A binder for this site on the Lactobacillus YbhB/YbcL family Raf kinase inhibitor-like protein faces mixed chemistry: an aromatic ring and prolines lie among acidic and basic side chains, spread over strands and loops. The binder here is a nanobody, numbered sequentially, as is the target. All structures and binding changes are computed predictions, not measurements.

Target: MKIEVPTMNGYLFDRYGKFAPADQKIEGKPSRSFPIFVSDVPKDAKALAVYFHDYDSVPVCGFTWIHWLAANLPVKDIPADISQYHQNIDFVQGYNSNISKFLPKDSRPVLGYTGPMPPDKTHNYSLTVYALDHELELKDGYYLNFPLTKVGLYLENSIV

Starting nanobody: DVQLQASGGGSVQAGGSLRLSCVASQNTSDFYSMGWYRQVPGSQRERVALILNDEEYYAGSVEGRFTISRDNAKNSIYLQMNNLKPEDSAVYYCRASDNQEYWGQGTQVTVSS

Modelled complex:
Amino acid sequence: MKIEVPTMNGYLFDRYGKFAPADQKIEGKPSRSFPIFVSDVPKDAKALAVYFHDYDSVPVCGFTWIHWLAANLPVKDIPADISQYHQNIDFVQGYNSNISKFLPKDSRPVLGYTGPMPPDKTHNYSLTVYALDHELELKDGYYLNFPLTKVGLYLENSIV
Amino acid sequence: DVQLQASGGGSVQAGGSLRLSCVASQNTSDFYSMGWYRQVPGSQRERVALILNDEEYYAGSVEGRFTISRDNAKNSIYLQMNNLKPEDSAVYYCRASDNQEYWGQGTQVTVSS
């Protein structure tokens, strides 16, 4: 399985992050999820799961920042803005790090995609996509600590 | 099943142009995504251009030089390739996707310096 996101020289396009237009933000947070292009998919894959996070946040705040959790996505190209507009696809999203009790209560939105907003410098982000042999028993608002069963797993890490 | 027929490859000098065509055996509006990939021997296939939900996405190496288009009346997609470079030499494959992915047989593009 091959995974790709649209980038220019390893940088995520402005519309998916800090420099997004105001109409693509919710409470000042970038809300338009990037597309994920998926090819050469394992024949036995039944669902995709997505984990998008910032490792370079560890020196800033002491932990990795979760920007997007999604699961039970169809095993095909993932369109842009699916986090806000499901496009008749039945999938679930987990909490991003805006849910943290260590943040001001006005840190919204907490569900689905919240785009990169590095406070100090360019950060490196990791995107992991799991190809799963069955759908997970999850609901909206799940946490990263969900149990993960894998068969024919393909892991793709992209630094943005 | 779904069949994709790619054509329009050939040899051209650097700075030249080619137009690739891909004809599908069904209405191209039925696909979730359609696009062009390319492969050099010994490497993985790489995305060149893709239409997904009526949005066009290009590889950085071809941005501003290549244009993907779709004509649903002809069940076809096209790749207009301008200002060709030797590094664009590859086999170009048409791809379509719905609940599964379909690949064309490929067409060779050779750009000489």

What does Y57A/S97A do to the starting nanobody? Predicted binding is far weaker, and the complex cannot be modelled reliably. Tyr57 in CDR2 originally rests against the target's Pro35 and Phe37, while Ser97 in CDR3 only grazes its Lys76 and Asp77. Losing the ring is a plausible cause, though the substitutions are not separated.

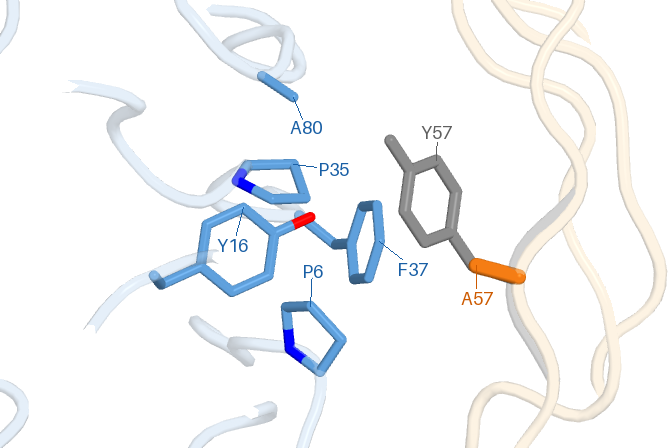
Y57A, laid onto the earlier pose near target Pro35 and Phe37, with the old side chain gray, the new one orange and target residues blue. In every panel, a dashed line is a polar contact in that particular model; the description keeps to bonds found in a majority of the models.

How does S97D fare alone? It brings a large predicted loss, with no dependable binding mode. Although the target's Lys76 offers a positive charge, the new carboxylate may be repelled by the neighbouring Asp77.

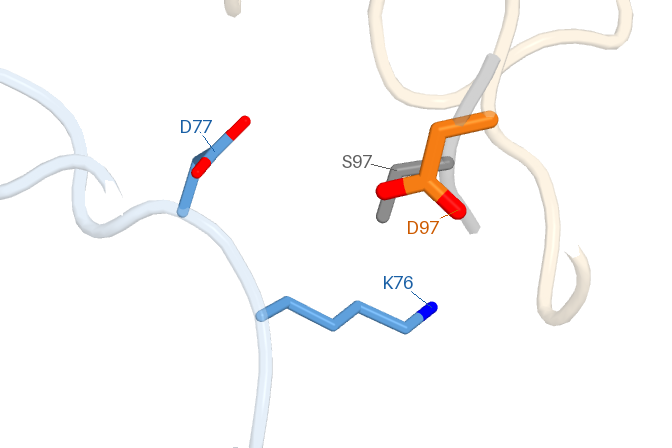
S97D beside target Lys76 and Asp77.

What about N53P/Y57F, both in CDR2? The modelled interface deteriorates sharply, leaving the binder's placement uncertain. Asn53 normally lies against target Pro79 and hydrogen-bonds to Gln87. Proline lacks that amide and constrains the backbone, while phenylalanine drops the tyrosine hydroxyl; either could matter.

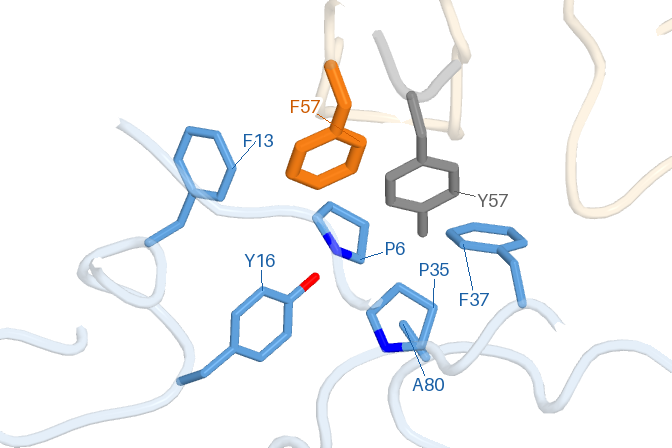
Y57F near target Pro35, Phe37 and Ala80.

What happens with S97V? Predicted binding is stronger, making this the best design so far. Valine settles against target Lys76, probably using the lysine's hydrocarbon stem better than serine does. The binder's Asp98 gains a backbone hydrogen bond to Lys76, although its Glu101 loses one to the backbone of target Val41.

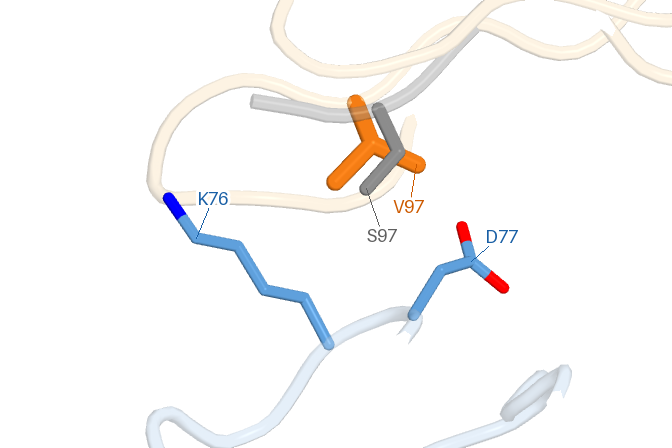
S97V beside target Lys76 and Asp77.

With Val97 carried forward, how does N53T/Y57I perform? It is a far poorer predicted binder, without a trustworthy docked structure. Threonine may be too short to reach target Gln87, and branched isoleucine cannot reproduce a flat ring against Pro35 and Phe37.

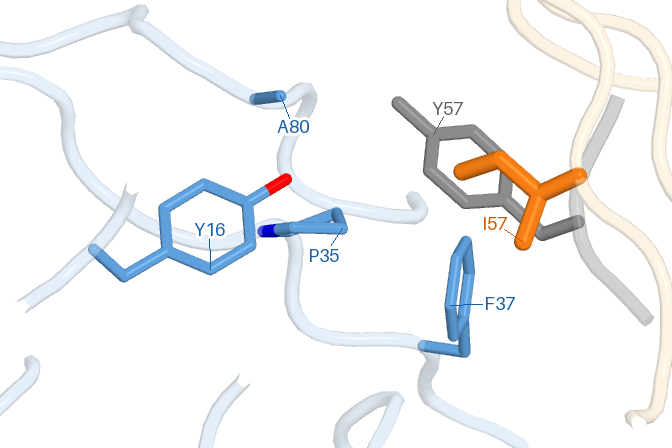
Y57I near target Pro35 and Phe37.

What is the effect of E101T in CDR3? It is predicted to be harmful. Despite lying near the like charge of target Asp40, Glu101 hydrogen-bonds to that residue's backbone and leans on Ser39. Threonine makes no lasting contact, suggesting that reach outweighs repulsion. The binder's Tyr57 picks up target Ala80, but Tyr32 leaves target Pro79 and Arg95 loses its hydrogen bond to target Val38.

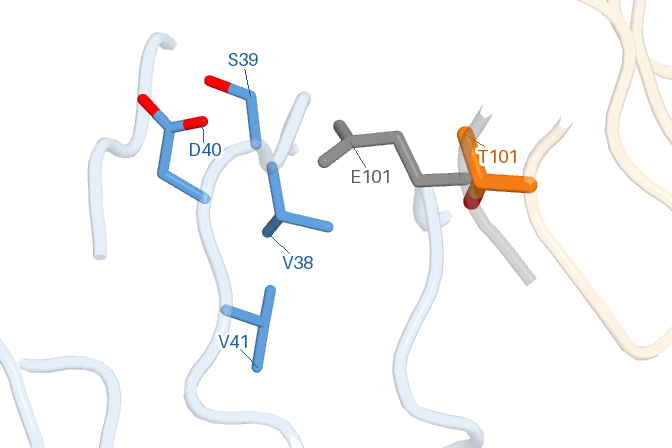
E101T beside target Ser39 and Asp40.

Where does N53E/Y57L lead? To much weaker predicted binding and an unresolved orientation. Glutamate would bring a charge up to the target's nonpolar Pro79, and leucine removes the aromatic face that meets Phe37. Their separate costs are unknown.

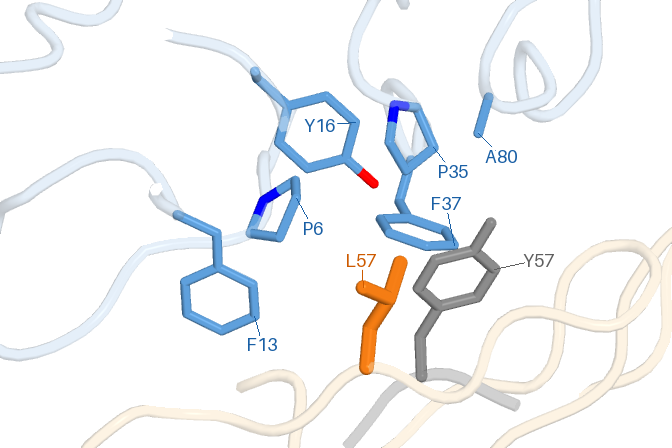
Y57L near target Pro35 and Phe37.

How do the glutamines of N53Q/E101Q compare? They give a predicted loss. Gln53 contacts target Pro79 and Gln87 without the former hydrogen bond, Gln101 merely brushes target Asp40, and the binder's Tyr32 slips off Pro79. Glutamine matches glutamate's length, so length alone seems insufficient at position 101, though position 53 may share the blame.

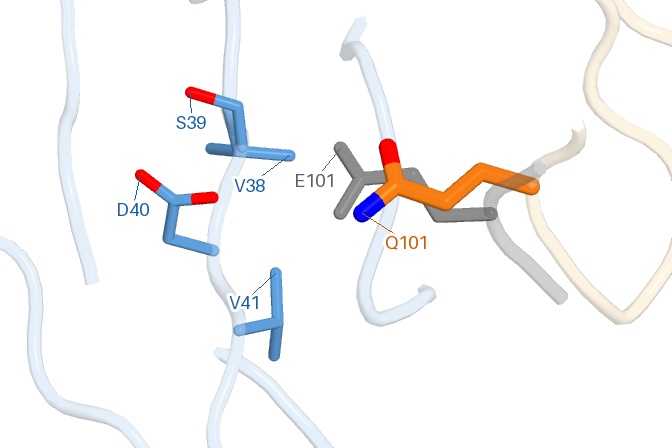
E101Q beside target Ser39 and Asp40.

What follows from S33T/N53L? The modelled interface improves, and both substitutions join the best design so far. Thr33 in CDR1 keeps serine's hydrogen bond to target Asp77. Leu53 gives up the bond to Gln87 but nestles against it and Pro79, which plausibly suits a nonpolar side chain. The binder's Tyr32 trades Pro79 for target Ile89, and Tyr57 gains contact with target Ala80, including a hydrogen bond to its backbone. Neither substitution can be credited alone.

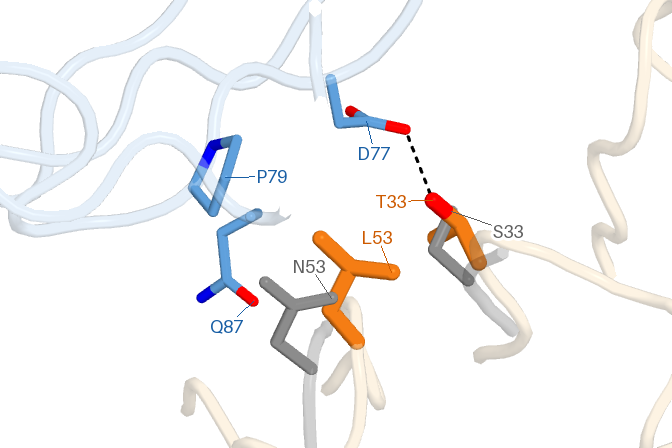
S33T/N53L with target Asp77, Pro79 and Gln87.

What does T33Y/R95L do to this design? It is predicted to be very harmful, and no credible complex emerges. Thr33 and the CDR3 residue Arg95 both engage target Asp77, by a hydrogen bond and a salt bridge respectively, and Arg95 also binds the backbone of Val38. Leucine can replace neither of arginine's bonds, and tyrosine may be too bulky.

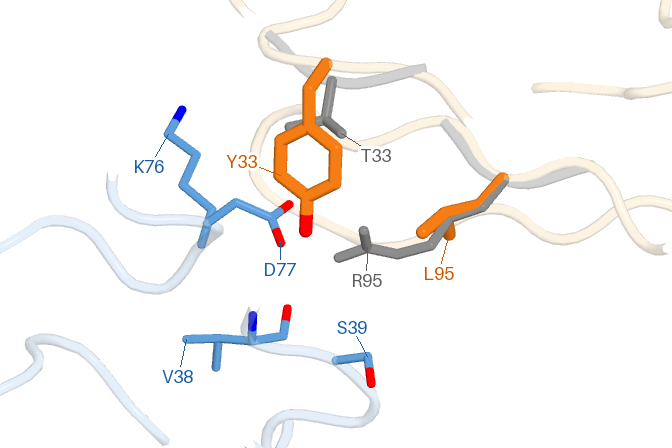
T33Y/R95L, laid onto the earlier pose near target Val38 and Asp77.

And R95E/E101Y? Predicted binding is again far weaker, with the docking left in doubt. Reversing the charge at position 95 would turn attraction to target Asp77 into repulsion, while tyrosine removes the carboxylate that binds the Asp40 backbone. Both may contribute.

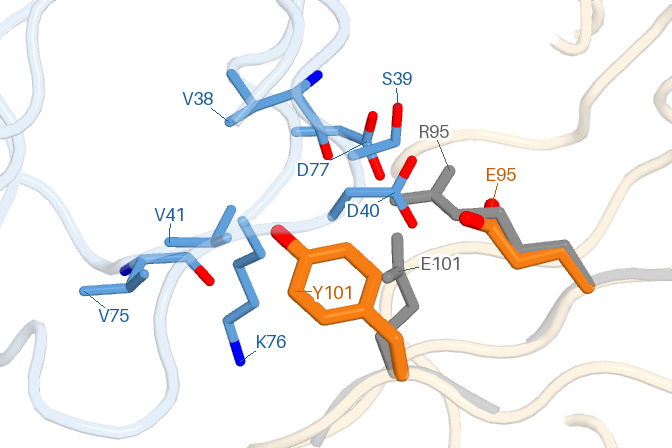
R95E/E101Y, laid onto the earlier pose near target Val38, Asp40 and Asp77.

What changes with T33V? The design becomes a poorer predicted binder. Valine has nearly threonine's shape and still touches target Asp77, but cannot hydrogen-bond to it, which points to the hydroxyl as the useful feature. The binder's Tyr57 also loses its hold on target Ala80.

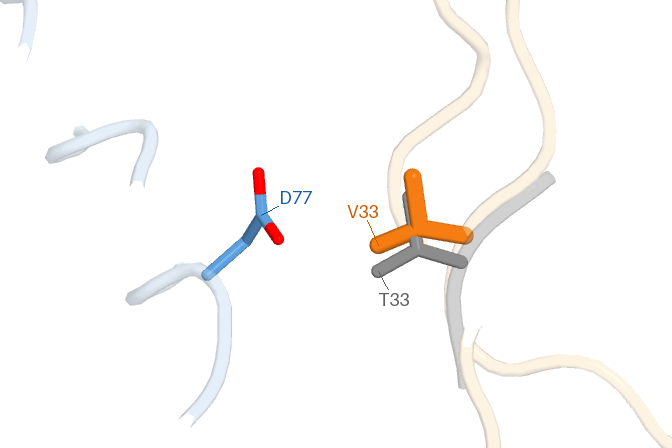
T33V beside target Asp77.

How does Y57F/R95I turn out? The modelled interface deteriorates badly, and the arrangement is unreliable. Phenylalanine keeps the ring but lacks the hydroxyl that probably binds the target's Ala80 backbone. Isoleucine forfeits the salt bridge to Asp77 and the bond to Val38, so the loss cannot be pinned on position 57.

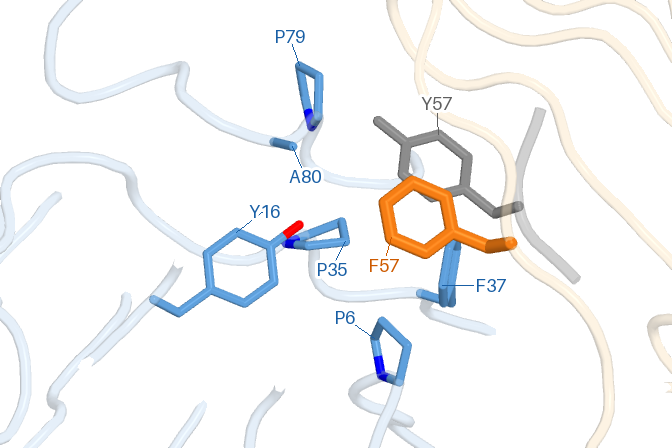
Y57F near target Pro35, Phe37 and Ala80.

What comes of D30T/E56I, in CDR1 and CDR2? A predicted gain, so both are kept in the best design so far. Neither position touches the target consistently, before or after. The binder's Tyr32 regains target Pro79, while Tyr57 lets go of Ala80. Shedding negative charge might help near the target's acidic residues, but the contacts do not explain the result.

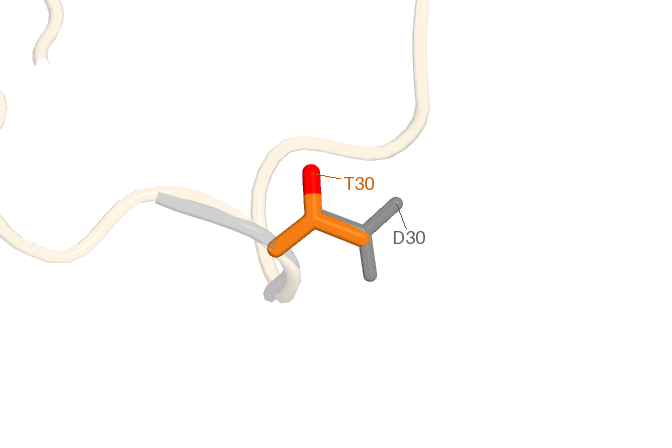
D30T, with no target residue close enough to be drawn.

How does L50Y/L52R in CDR2 behave? Predicted binding is much weaker, and the model cannot place the binder with assurance. Both leucines lie against target Phe37, with Leu52 also reaching Asp77 and Pro79. A larger ring and a charged side chain probably fit this largely nonpolar patch poorly.

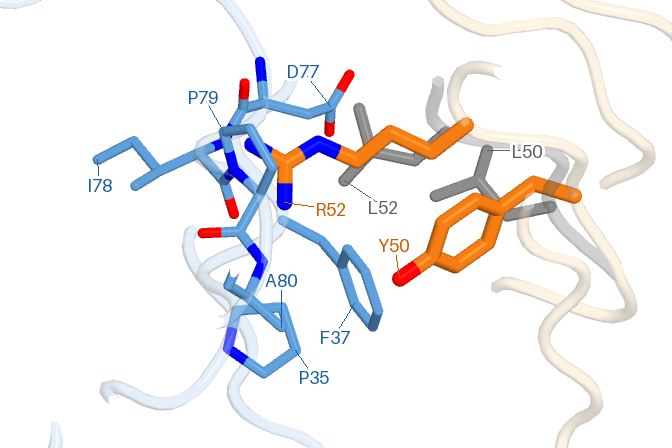
L50Y/L52R, laid onto the earlier pose near target Phe37, Asp77 and Pro79.

The best design overall carries D30T/S33T/N53L/E56I/S97V. It is a far better predicted binder than the start, with moderate confidence in its modelled interface.

Final nanobody: DVQLQASGGGSVQAGGSLRLSCVASQNTSTFYTMGWYRQVPGSQRERVALILLDEIYYAGSVEGRFTISRDNAKNSIYLQMNNLKPEDSAVYYCRAVDNQEYWGQGTQVTVSS

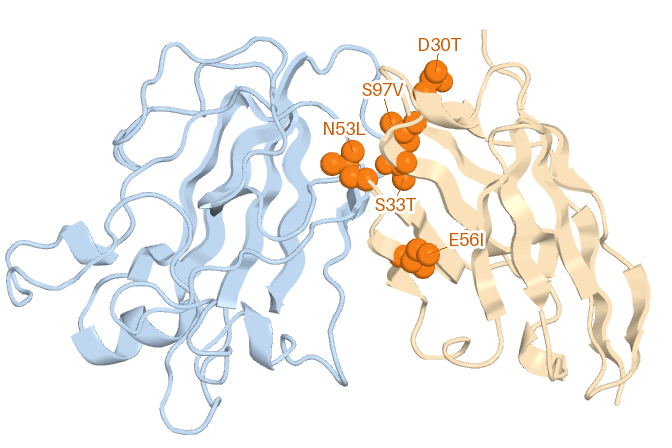
The final complex, with the target pale blue, the binder pale orange and side chains that differ from the start as orange spheres.

The predictions favor nonpolar cover for the target's Pro35, Phe37 and Pro79, supplied by the binder's Leu50, Leu52, Leu53 and Tyr57, with Val97 against target Lys76. For target Asp77, they favor a small hydroxyl side chain at position 33 and arginine at 95, while Glu101 suits the Asp40 backbone. The binder's Tyr32 and its framework contacts, Arg45 to target Lys2 and Arg47 to target Glu4, also contribute to the modelled interface but are never varied.

The clearest substitutions to avoid are aspartate at 97, valine at 33 and threonine at 101. Every design replacing Tyr57, Arg95 or the leucines at 50 and 52 also shows a large predicted loss, so the predictions favor keeping them, although none is changed alone.